# Substitutions in a minibinder against a YmaF family protein

The target was a YmaF family protein from Bacillota.

Target sequence: MPKKKAVISTKKTSSKKPQRHVHEFEGSTQLAEEGEERHNHRFAGVTGQAIPVGNSHVHEIDLTRTDFFDHFHNLKKIRTGPAISVGNGKHVHFVTGQTTLNDGHVHKFKFATLIQSPLVN

Starting binder sequence: SRAERFAEWVRREARGSQEALNRGAERVGNKSPEAQDELERRLAEAVEESDLDDDEQTMLAKMAEVVAEIYLEYFG

Predicted structure:
Amino acid sequence: MPKKKAVISTKKTSSKKPQRHVHEFEGSTQLAEEGEERHNHRFAGVTGQAIPVGNSHVHEIDLTRTDFFDHFHNLKKIRTGPAISVGNGKHVHFVTGQTTLNDGHVHKFKFATLIQSPLVN
Amino acid sequence: SRAERFAEWVRREARGSQEALNRGAERVGNKSPEAQDELERRLAEAVEESDLDDDEQTMLAKMAEVVAEIYLEYFG
Repeated sequence: MPKKKAVISTKKTSSKKPQRHVHEFEGSTQLAEEGEERHNHRFAGVTGQAIPVGNSHVHEIDLTRTDFFDHFHNLKKIRTGPAISVGNGKHVHFVTGQTTLNDGHVHKFKFATLIQSPLVN
Repeated sequence: SRAERFAEWVRREARGSQEALNRGAERVGNKSPEAQDELERRLAEAVEESDLDDDEQTMLAKMAEVVAEIYLEYFG
């Protein structure tokens, strides 16, 4: 006989998720140097967590090393632009800046991140 | 047409406002997964192909054109 009802009082009251989001990115620097020394670099990485700014937010990119042939550069303490919607609660960020100085030069860059991860609601 | 009026609106309004650009992008991206994917790809392409000297208004205009073009192509 089903005399016992299910006990439903055992709930996880701490279901609040502190999870924020980050963005993966990949790109190439612009060319630097002249002649046979003219070149660029590729890079990939993950942003830091969202940083509120006004009614939007930005992210920081730090400690991201470019690829290496005979030297490399870093993306160091680069702030993204604000969130740009792509629909359905997804967004990206545009990023501009320049690398660290190495081998006597820097490279400029301009790219967009991928959409945010994780996709939580 | 409705599609042409939307395209004209976003091209005009988003040039001066990130908020207007985001509203237009939401309308496009919310209509279908295919439009959302194309929006993400072509916005990234527009940034990567842009002149480093392009100012904020120029970039908003380029992004507004992407939003308008996708709307016309997919829902026009």

All structures and binding changes described here were predicted by computation, and none was measured.

## Trial 1

D37A replaced Asp37, a helix 3 residue of the binder with no lasting target contact. Predicted affinity rose, and the variant became the incumbent. Ala37 made no contact either, so the gain may have been indirect, as alanine suits a helix better than aspartate does.

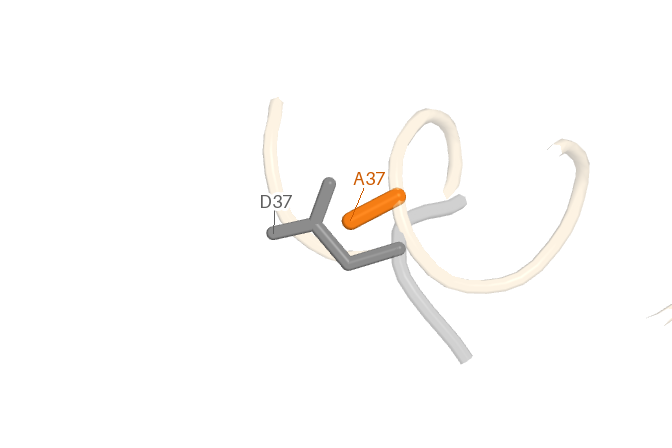
D37A, with no target residue near enough to draw; close-ups show old side chains in gray, new ones in orange and target residues in blue. Here and below, any dashes link polar atoms that lie close in one sampled model; only those that persist from model to model count as bonds in the text.

## Trial 2

In E26M+E40T+S50N, binder Glu26 (helix 2) had packed against and hydrogen-bonded to target Ser85. Glu40 (helix 3) had touched target Val86 and Ile115, and Ser50 (loop) had hydrogen-bonded to target Lys110. Predicted affinity fell sharply, and the incumbent stayed. The variant could not be placed reliably on the target. Methionine lacks glutamate's hydrogen-bonding carboxylate, but any of the three substitutions could have been responsible.

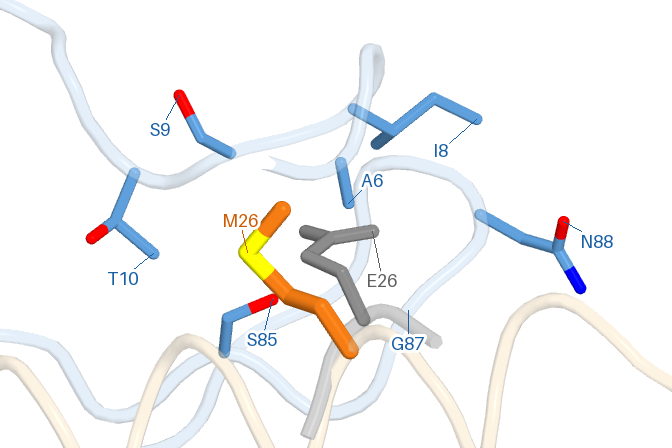
E26M with target Ser85, Gly87, Asn88 and nearby residues including Ile8.

## Trial 3

E26A+E40T+E48D changed binder Glu26, the partner of target Ser85, and Glu40, which lay against target Val86 and Ile115. It also shortened Glu48 (helix 3), which grazed target Lys110 and Phe111. The result was a large fall in predicted affinity, and the set was discarded. No dependable complex emerged. As in trial 2, the loss of Glu26 or Glu40 was a plausible cause.

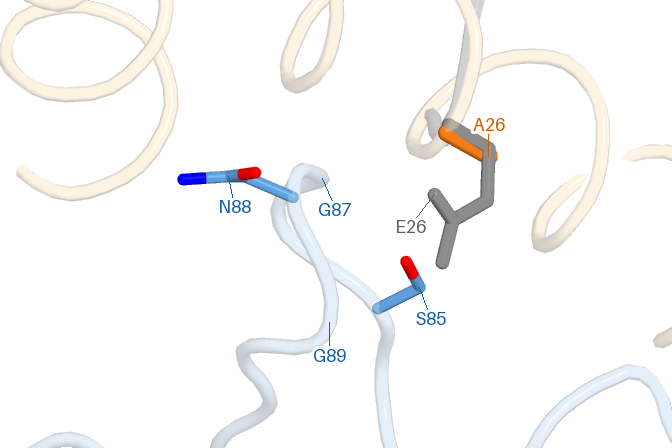
E26A, overlaid on the earlier pose, with target Ser85, Gly87, Asn88 and Gly89.

## Trial 4

N30D+V47F+L52T altered three parts of the binder. Asn30 (helix 2) had hydrogen-bonded to the backbone of target Asn88. Val47 (helix 3) had packed against target Phe94, Lys110 and Phe111, and Leu52 (loop) against target Gln30, Lys108 and Lys110.

Predicted affinity rose substantially, and all three substitutions entered the incumbent. Phe47 kept the valine's partners, added target Val95 and Thr96, and formed a backbone hydrogen bond to Lys110. Asp30 retained the Asn88 bond, while Thr52 made only faint contact. Binder Glu48 gained packing on target Phe111, whereas binder Gln18, Leu43 and Met63 lost some packing. A broad aromatic ring covering the target's strands was the likeliest source of the gain, although it was not tested alone.

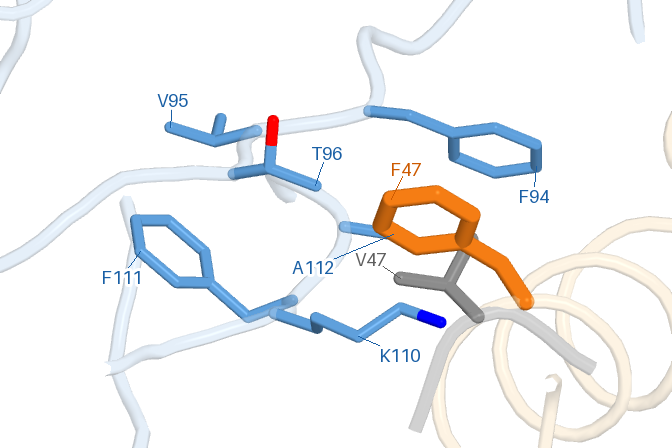
V47F with target Phe94, Val95, Thr96, Lys110, Phe111 and Ala112.

## Trial 5

Q18E+D30S+F47V changed binder Gln18 (helix 2), which brushed target Pro82, Ala83 and Ile84, and Asp30, bonded to the target Asn88 backbone. It also reverted Phe47, which spanned target Phe94 to Thr96, Lys110 and Phe111. Predicted affinity fell steeply, leaving the incumbent in place. Glu18 packed on Pro82 and Ser30 kept the Asn88 bond, but Val47 lost Val95, Thr96 and the Lys110 backbone bond. This was consistent with a need for the ring, without isolating it.

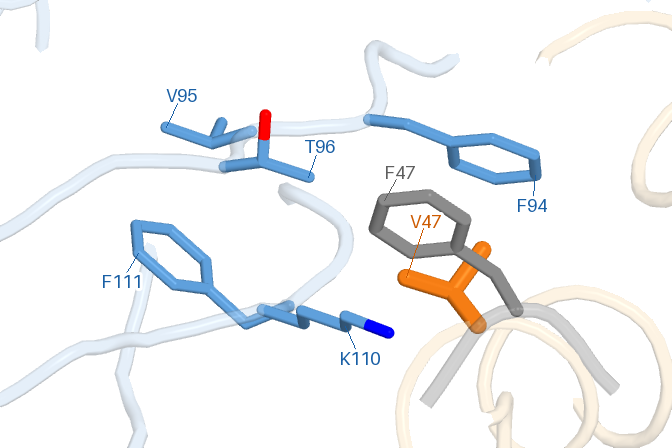
F47V with target Phe94, Val95, Thr96, Lys110 and Phe111.

## Trial 6

In N22H+E48K+D55E, binder Asn22 (helix 2) had hydrogen-bonded to the backbone of target Ala83 and Ser85 and packed on Ile84 and Ser85. Glu48 had rested on target Phe111, and Asp55 (loop) had no steady partner. A large fall in predicted affinity ruled the set out. The binder's position became uncertain. Histidine may have matched the target backbone less well than a compact amide, or Lys48 may have been repelled by target Lys110.

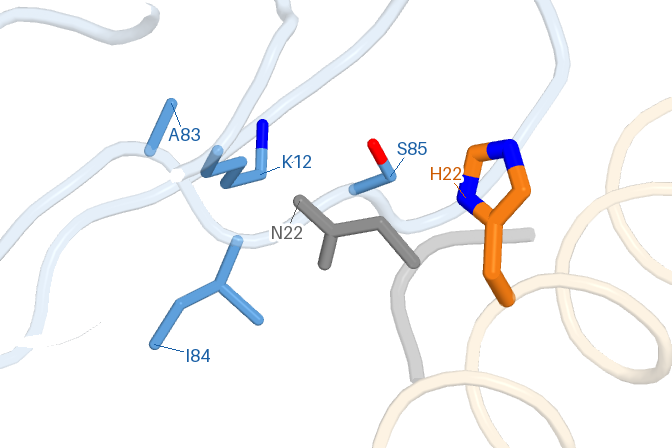
N22H, overlaid on the earlier pose, with target Lys12, Ala83, Ile84 and Ser85.

## Trial 7

E48T+T52I+L60F replaced binder Glu48, packed on target Phe111; Thr52, in slight contact with target Gln30 and Lys110; and Leu60 (helix 4), which had no lasting contact. The incumbent held, as predicted affinity fell markedly. Ile52 packed on target Gln30, Lys108 and Lys110, Thr48 only skimmed the surface, and Phe60 made no contact. Binder Phe47 lost its backbone bond to Lys110, suggesting that the substitutions disturbed how helix 3 was seated.

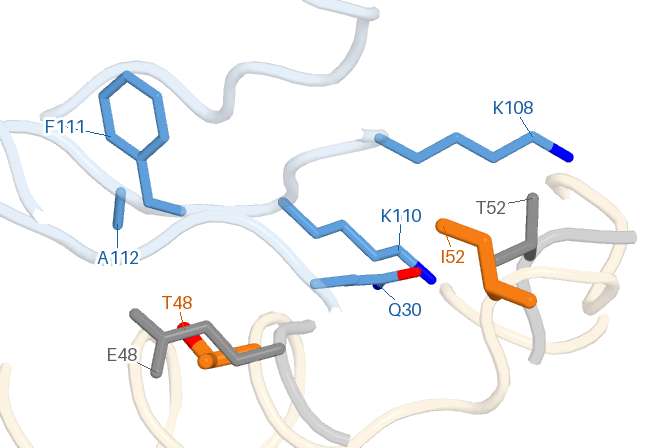
T52I and E48T with target Gln30, Lys108, Lys110, Phe111 and Ala112.

## Trial 8

Q18L+E40Y+L43I changed binder Gln18, at the edge of target Pro82 to Ile84; Glu40, against target Val86; and Leu43 (helix 3), which grazed target Ile84 to Val86 and Phe94. Predicted affinity fell a long way, and none was retained. Leu18 packed on Pro82 and Ile43 on Phe94. Tyr40 touched target Val86 and Val92 and hydrogen-bonded to the Thr113 backbone. However, the binder shifted, so these contacts may have come at the expense of the overall fit.

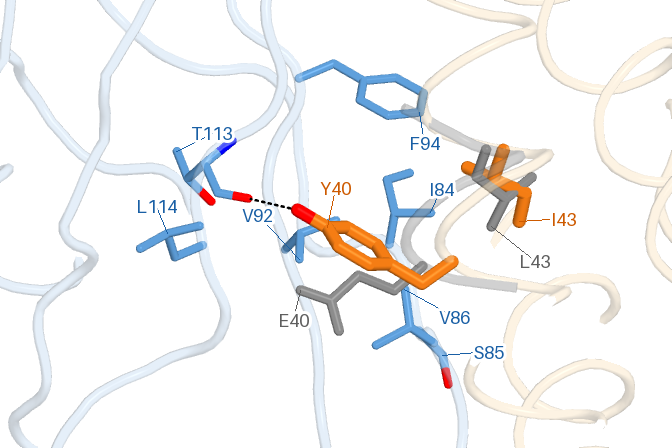
E40Y and L43I with target residues including Val86, Val92, Phe94 and Thr113.

## Trial 9

G29A added a methyl group to binder Gly29 (helix 2), which lightly touched target Val86, Gly87 and Asn88. Predicted affinity fell sharply, and glycine was kept. Ala29 packed on Gly87, and neighboring contacts rearranged. Binder Glu26 and Gln36 gained backbone partners, but Asn22 lost its bond to target Ala83, Glu26 its packing on Ser85, and Asp30 its bond to Asn88. Even a methyl group apparently crowded this close approach to the target.

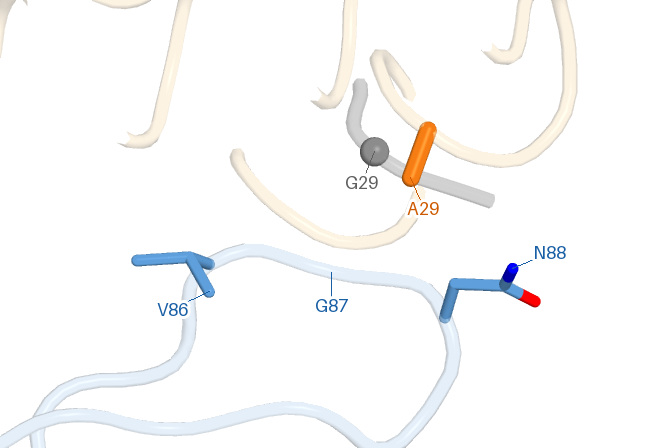
G29A with target Val86, Gly87 and Asn88.

## Trial 10

Q18Y+E26D+E56Q replaced binder Gln18, beside target Pro82 to Ile84; Glu26, bonded to target Ser85; and Glu56 (helix 4), which had no steady contact. Predicted affinity fell considerably, and the incumbent was unchanged. The binder moved, leaving Tyr18 grazing target Glu24 and both Asp26 and Gln56 without partners. The backbone bonds from binder Phe47 and Ser50 to target Lys110 disappeared. Aspartate may have been too short to reach Ser85, or tyrosine too bulky.

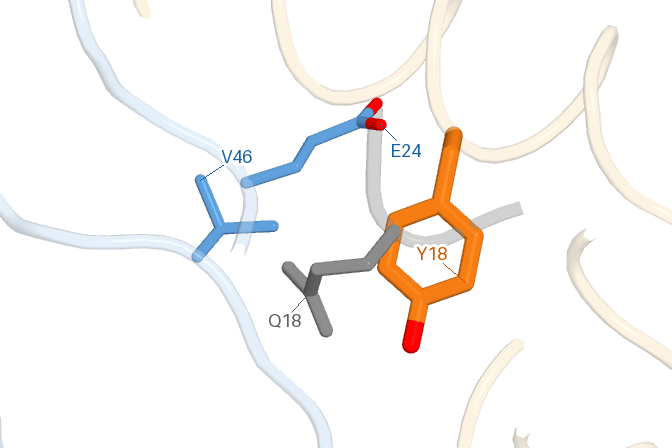
Q18Y with target Glu24 and Val46, with the old binder overlaid on the new pose.

## Trial 11

E26R+E40N+F47H exchanged binder Glu26, on target Ser85; Glu40, on target Val86; and Phe47, on the target patch around Phe94 and Phe111. Predicted affinity fell heavily, and the variant was dropped. No trustworthy binding geometry was found. The charge reversal, the shorter side chain at position 40 and the more polar ring at 47 could each have contributed.

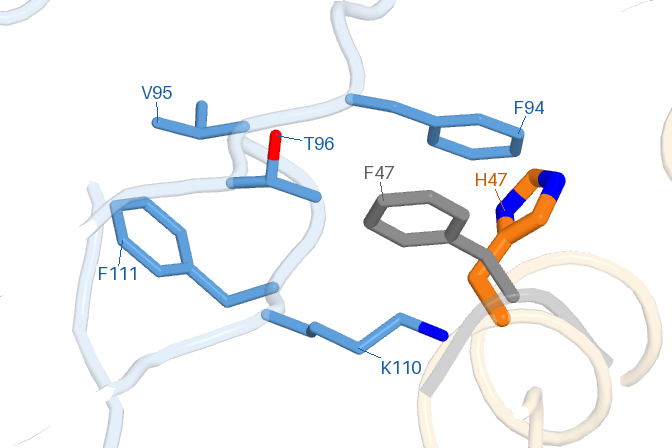
F47H, overlaid on the earlier pose, with target Phe94, Val95, Thr96, Lys110 and Phe111.

## Trial 12

F47L+E56N+L60R replaced binder Phe47, which covered target Phe94 to Thr96, Lys110 and Phe111, along with Glu56 and Leu60, neither in steady target contact. The set was rejected after a large fall in predicted affinity. The modelled complex was unreliable. Leucine may have covered the patch less fully than a flat ring, although Arg60 could also have unsettled the binder's fold.

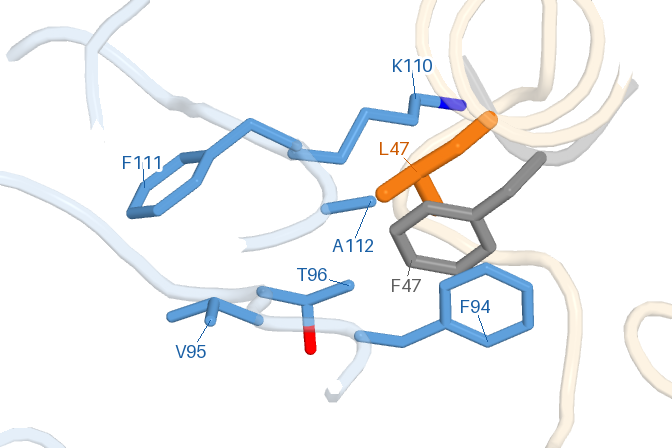
F47L with target Phe94, Val95, Thr96, Lys110, Phe111 and Ala112.

## Trial 13

E40D shortened binder Glu40, which packed on target Val86, by one methylene group. Predicted affinity fell steeply, so glutamate remained. The binder had no well-defined placement. Because charge was conserved, the loss probably reflected shorter reach toward Val86 or aspartate's poorer fit in a helix.

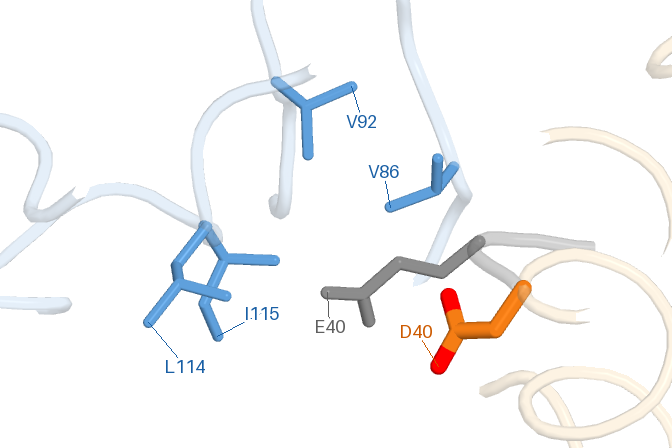
E40D, overlaid on the earlier pose, with target Val86, Val92, Leu114 and Ile115.

## Trial 14

Q18W put a large aromatic ring in place of binder Gln18, which brushed target Pro82, Ala83 and Ile84. Predicted affinity fell greatly, and the incumbent stood. Trp18 packed on Pro82 and Ile84, but the binder was displaced. Bulk may have caused this, though it would not explain the losses in sets carrying smaller replacements here.

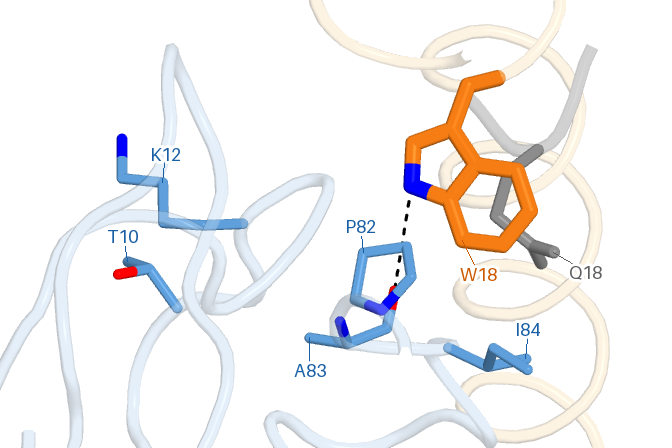
Q18W with target Thr10, Lys12, Pro82, Ala83 and Ile84.

## Trial 15

Q18H+Q36P+D55Y changed binder Gln18, near target Pro82 to Ile84, and Asp55, which lacked a steady partner. It also replaced Gln36 (helix 3), which packed on target Val86 and hydrogen-bonded to Lys90. A pronounced fall in predicted affinity left the incumbent intact. How the variant would sit was unresolved. Proline, which lacks glutamine's amide and can distort a helix, was one plausible cause.

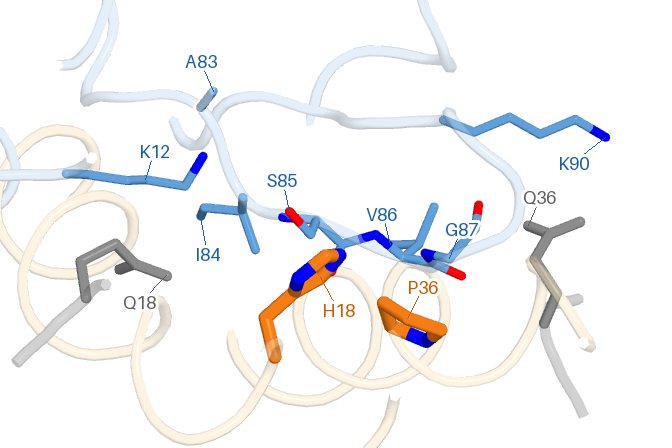
Q36P and Q18H, overlaid on the earlier pose, with target residues including Ala83, Ile84, Val86 and Lys90.

## Trial 16

R5E+R27F+A44I replaced binder Arg5 (helix 1) and Arg27 (helix 2), neither in lasting target contact, and Ala44 (helix 3), which grazed target Phe94 and Ala112. Predicted affinity rose, making this variant the incumbent.

Glu5 and Phe27 made no steady contact, whereas Ile44 packed on target Val92 and Ala112, plausibly filling a hydrophobic gap. Binder Glu26 gained packing on target Gly87 and bonds to the Asn88 and Gly89 backbone. Binder Gln36 lost its bond to Lys90, Phe47 its packing on Val95, and Glu48 its packing on Phe111, so those contacts appeared dispensable. No substitution could be credited individually.

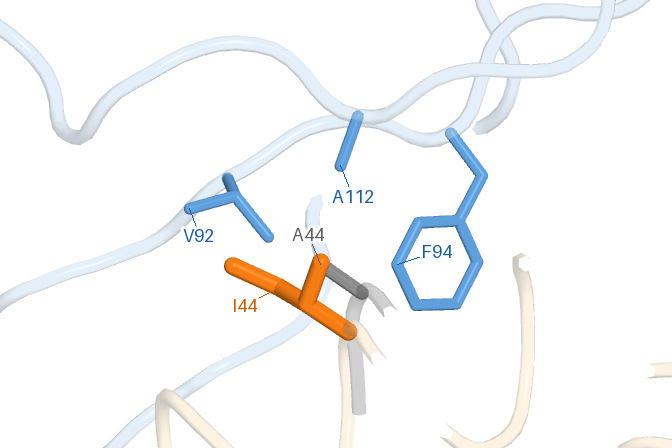
A44I with target Val92, Phe94 and Ala112.

## Trial 17

E26F replaced binder Glu26, which packed on target Ser85 and Gly87 and hydrogen-bonded to Ser85 and the backbone of Asn88 and Gly89. Predicted affinity fell sharply, and Glu26 was retained. No credible arrangement of the complex emerged. Phenylalanine cannot make those bonds, and the losses with methionine, alanine, aspartate and arginine also fitted a need for a long, acidic side chain.

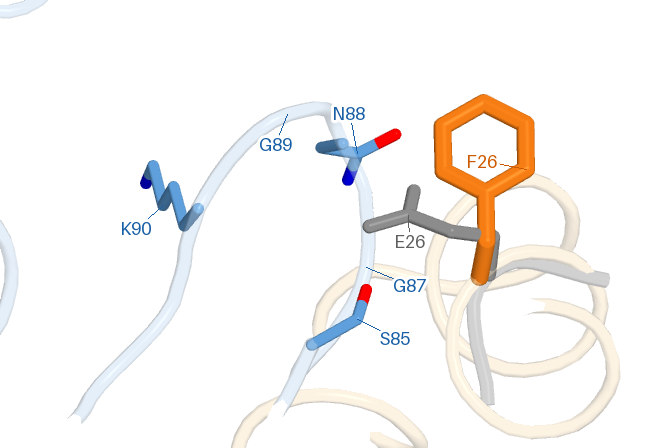
E26F with target Ser85, Gly87, Asn88, Gly89 and Lys90.

## Trial 18

D30K reversed the charge of binder Asp30, which hydrogen-bonded to the backbone of target Asn88. Predicted affinity rose, and Lys30 joined the incumbent. The lysine only brushed Asn88, while binder Glu26 gained packing on that residue. The Asp30 bond thus seemed unnecessary. Lysine may have stabilized helix 2 by pairing with Glu26 one turn away, but the contacts did not establish this.

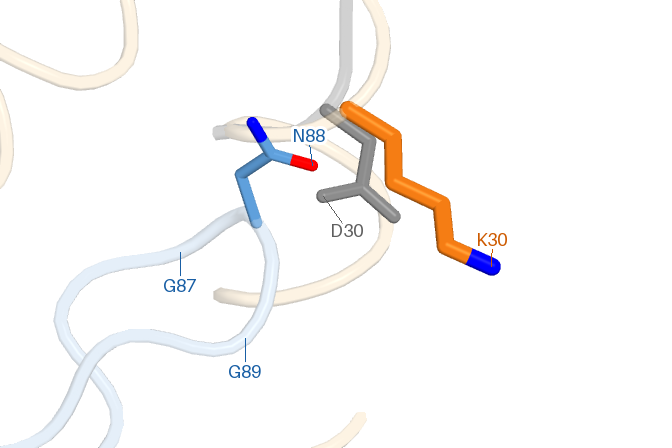
D30K with target Gly87, Asn88 and Gly89.

## Final design and interface preferences

The best design carried R5E+R27F+N30K+D37A+A44I+V47F+L52T. Its predicted affinity was far above that of the starting binder, and its interface was modelled with confidence.

Final binder sequence: SRAEEFAEWVRREARGSQEALNRGAEFVGKKSPEAQAELERRLIEAFEESDTDDDEQTMLAKMAEVVAEIYLEYFG

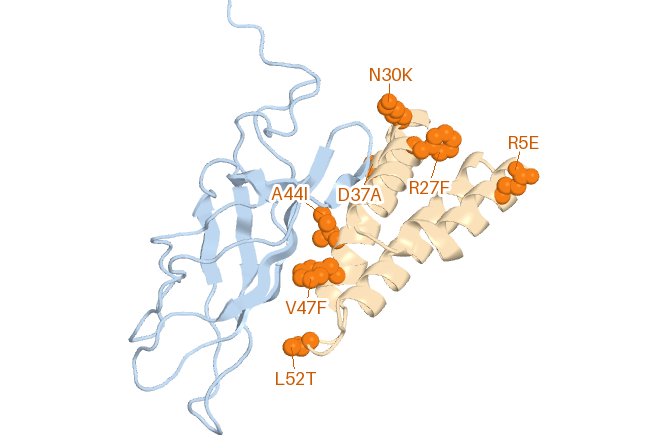
The final complex, with the target in pale blue, the binder in pale orange and side chains that differ from the start as orange spheres.

Along target Ala83 to Gly89, the predictions favored polar binder side chains able to bond to backbone: an amide at Asn22, a long carboxylate at Glu26 and an amide at Gln36. They also favored glycine at the tight position 29 and lysine over aspartate at 30. Single substitutions supported the choices at 26, 29 and 30, while 22 and 36 were changed only in combination.

On the target's strands, the predictions favored hydrophobic cover, with binder Phe47 over Phe94, Thr96, Lys110 and Phe111, and Ile44 against Val92 and Ala112, though both arrived with other substitutions. Binder Leu39, Leu43 and a full-length Glu40 covered target Val86, Met63 met Phe94, and Ser50 hydrogen-bonded to Lys110.

The predictions disfavored replacing binder Gln18 or Glu26, enlarging Gly29, shortening Glu40 and giving up the phenyl ring at 47. Added contacts were not favored when they came with a displaced binder.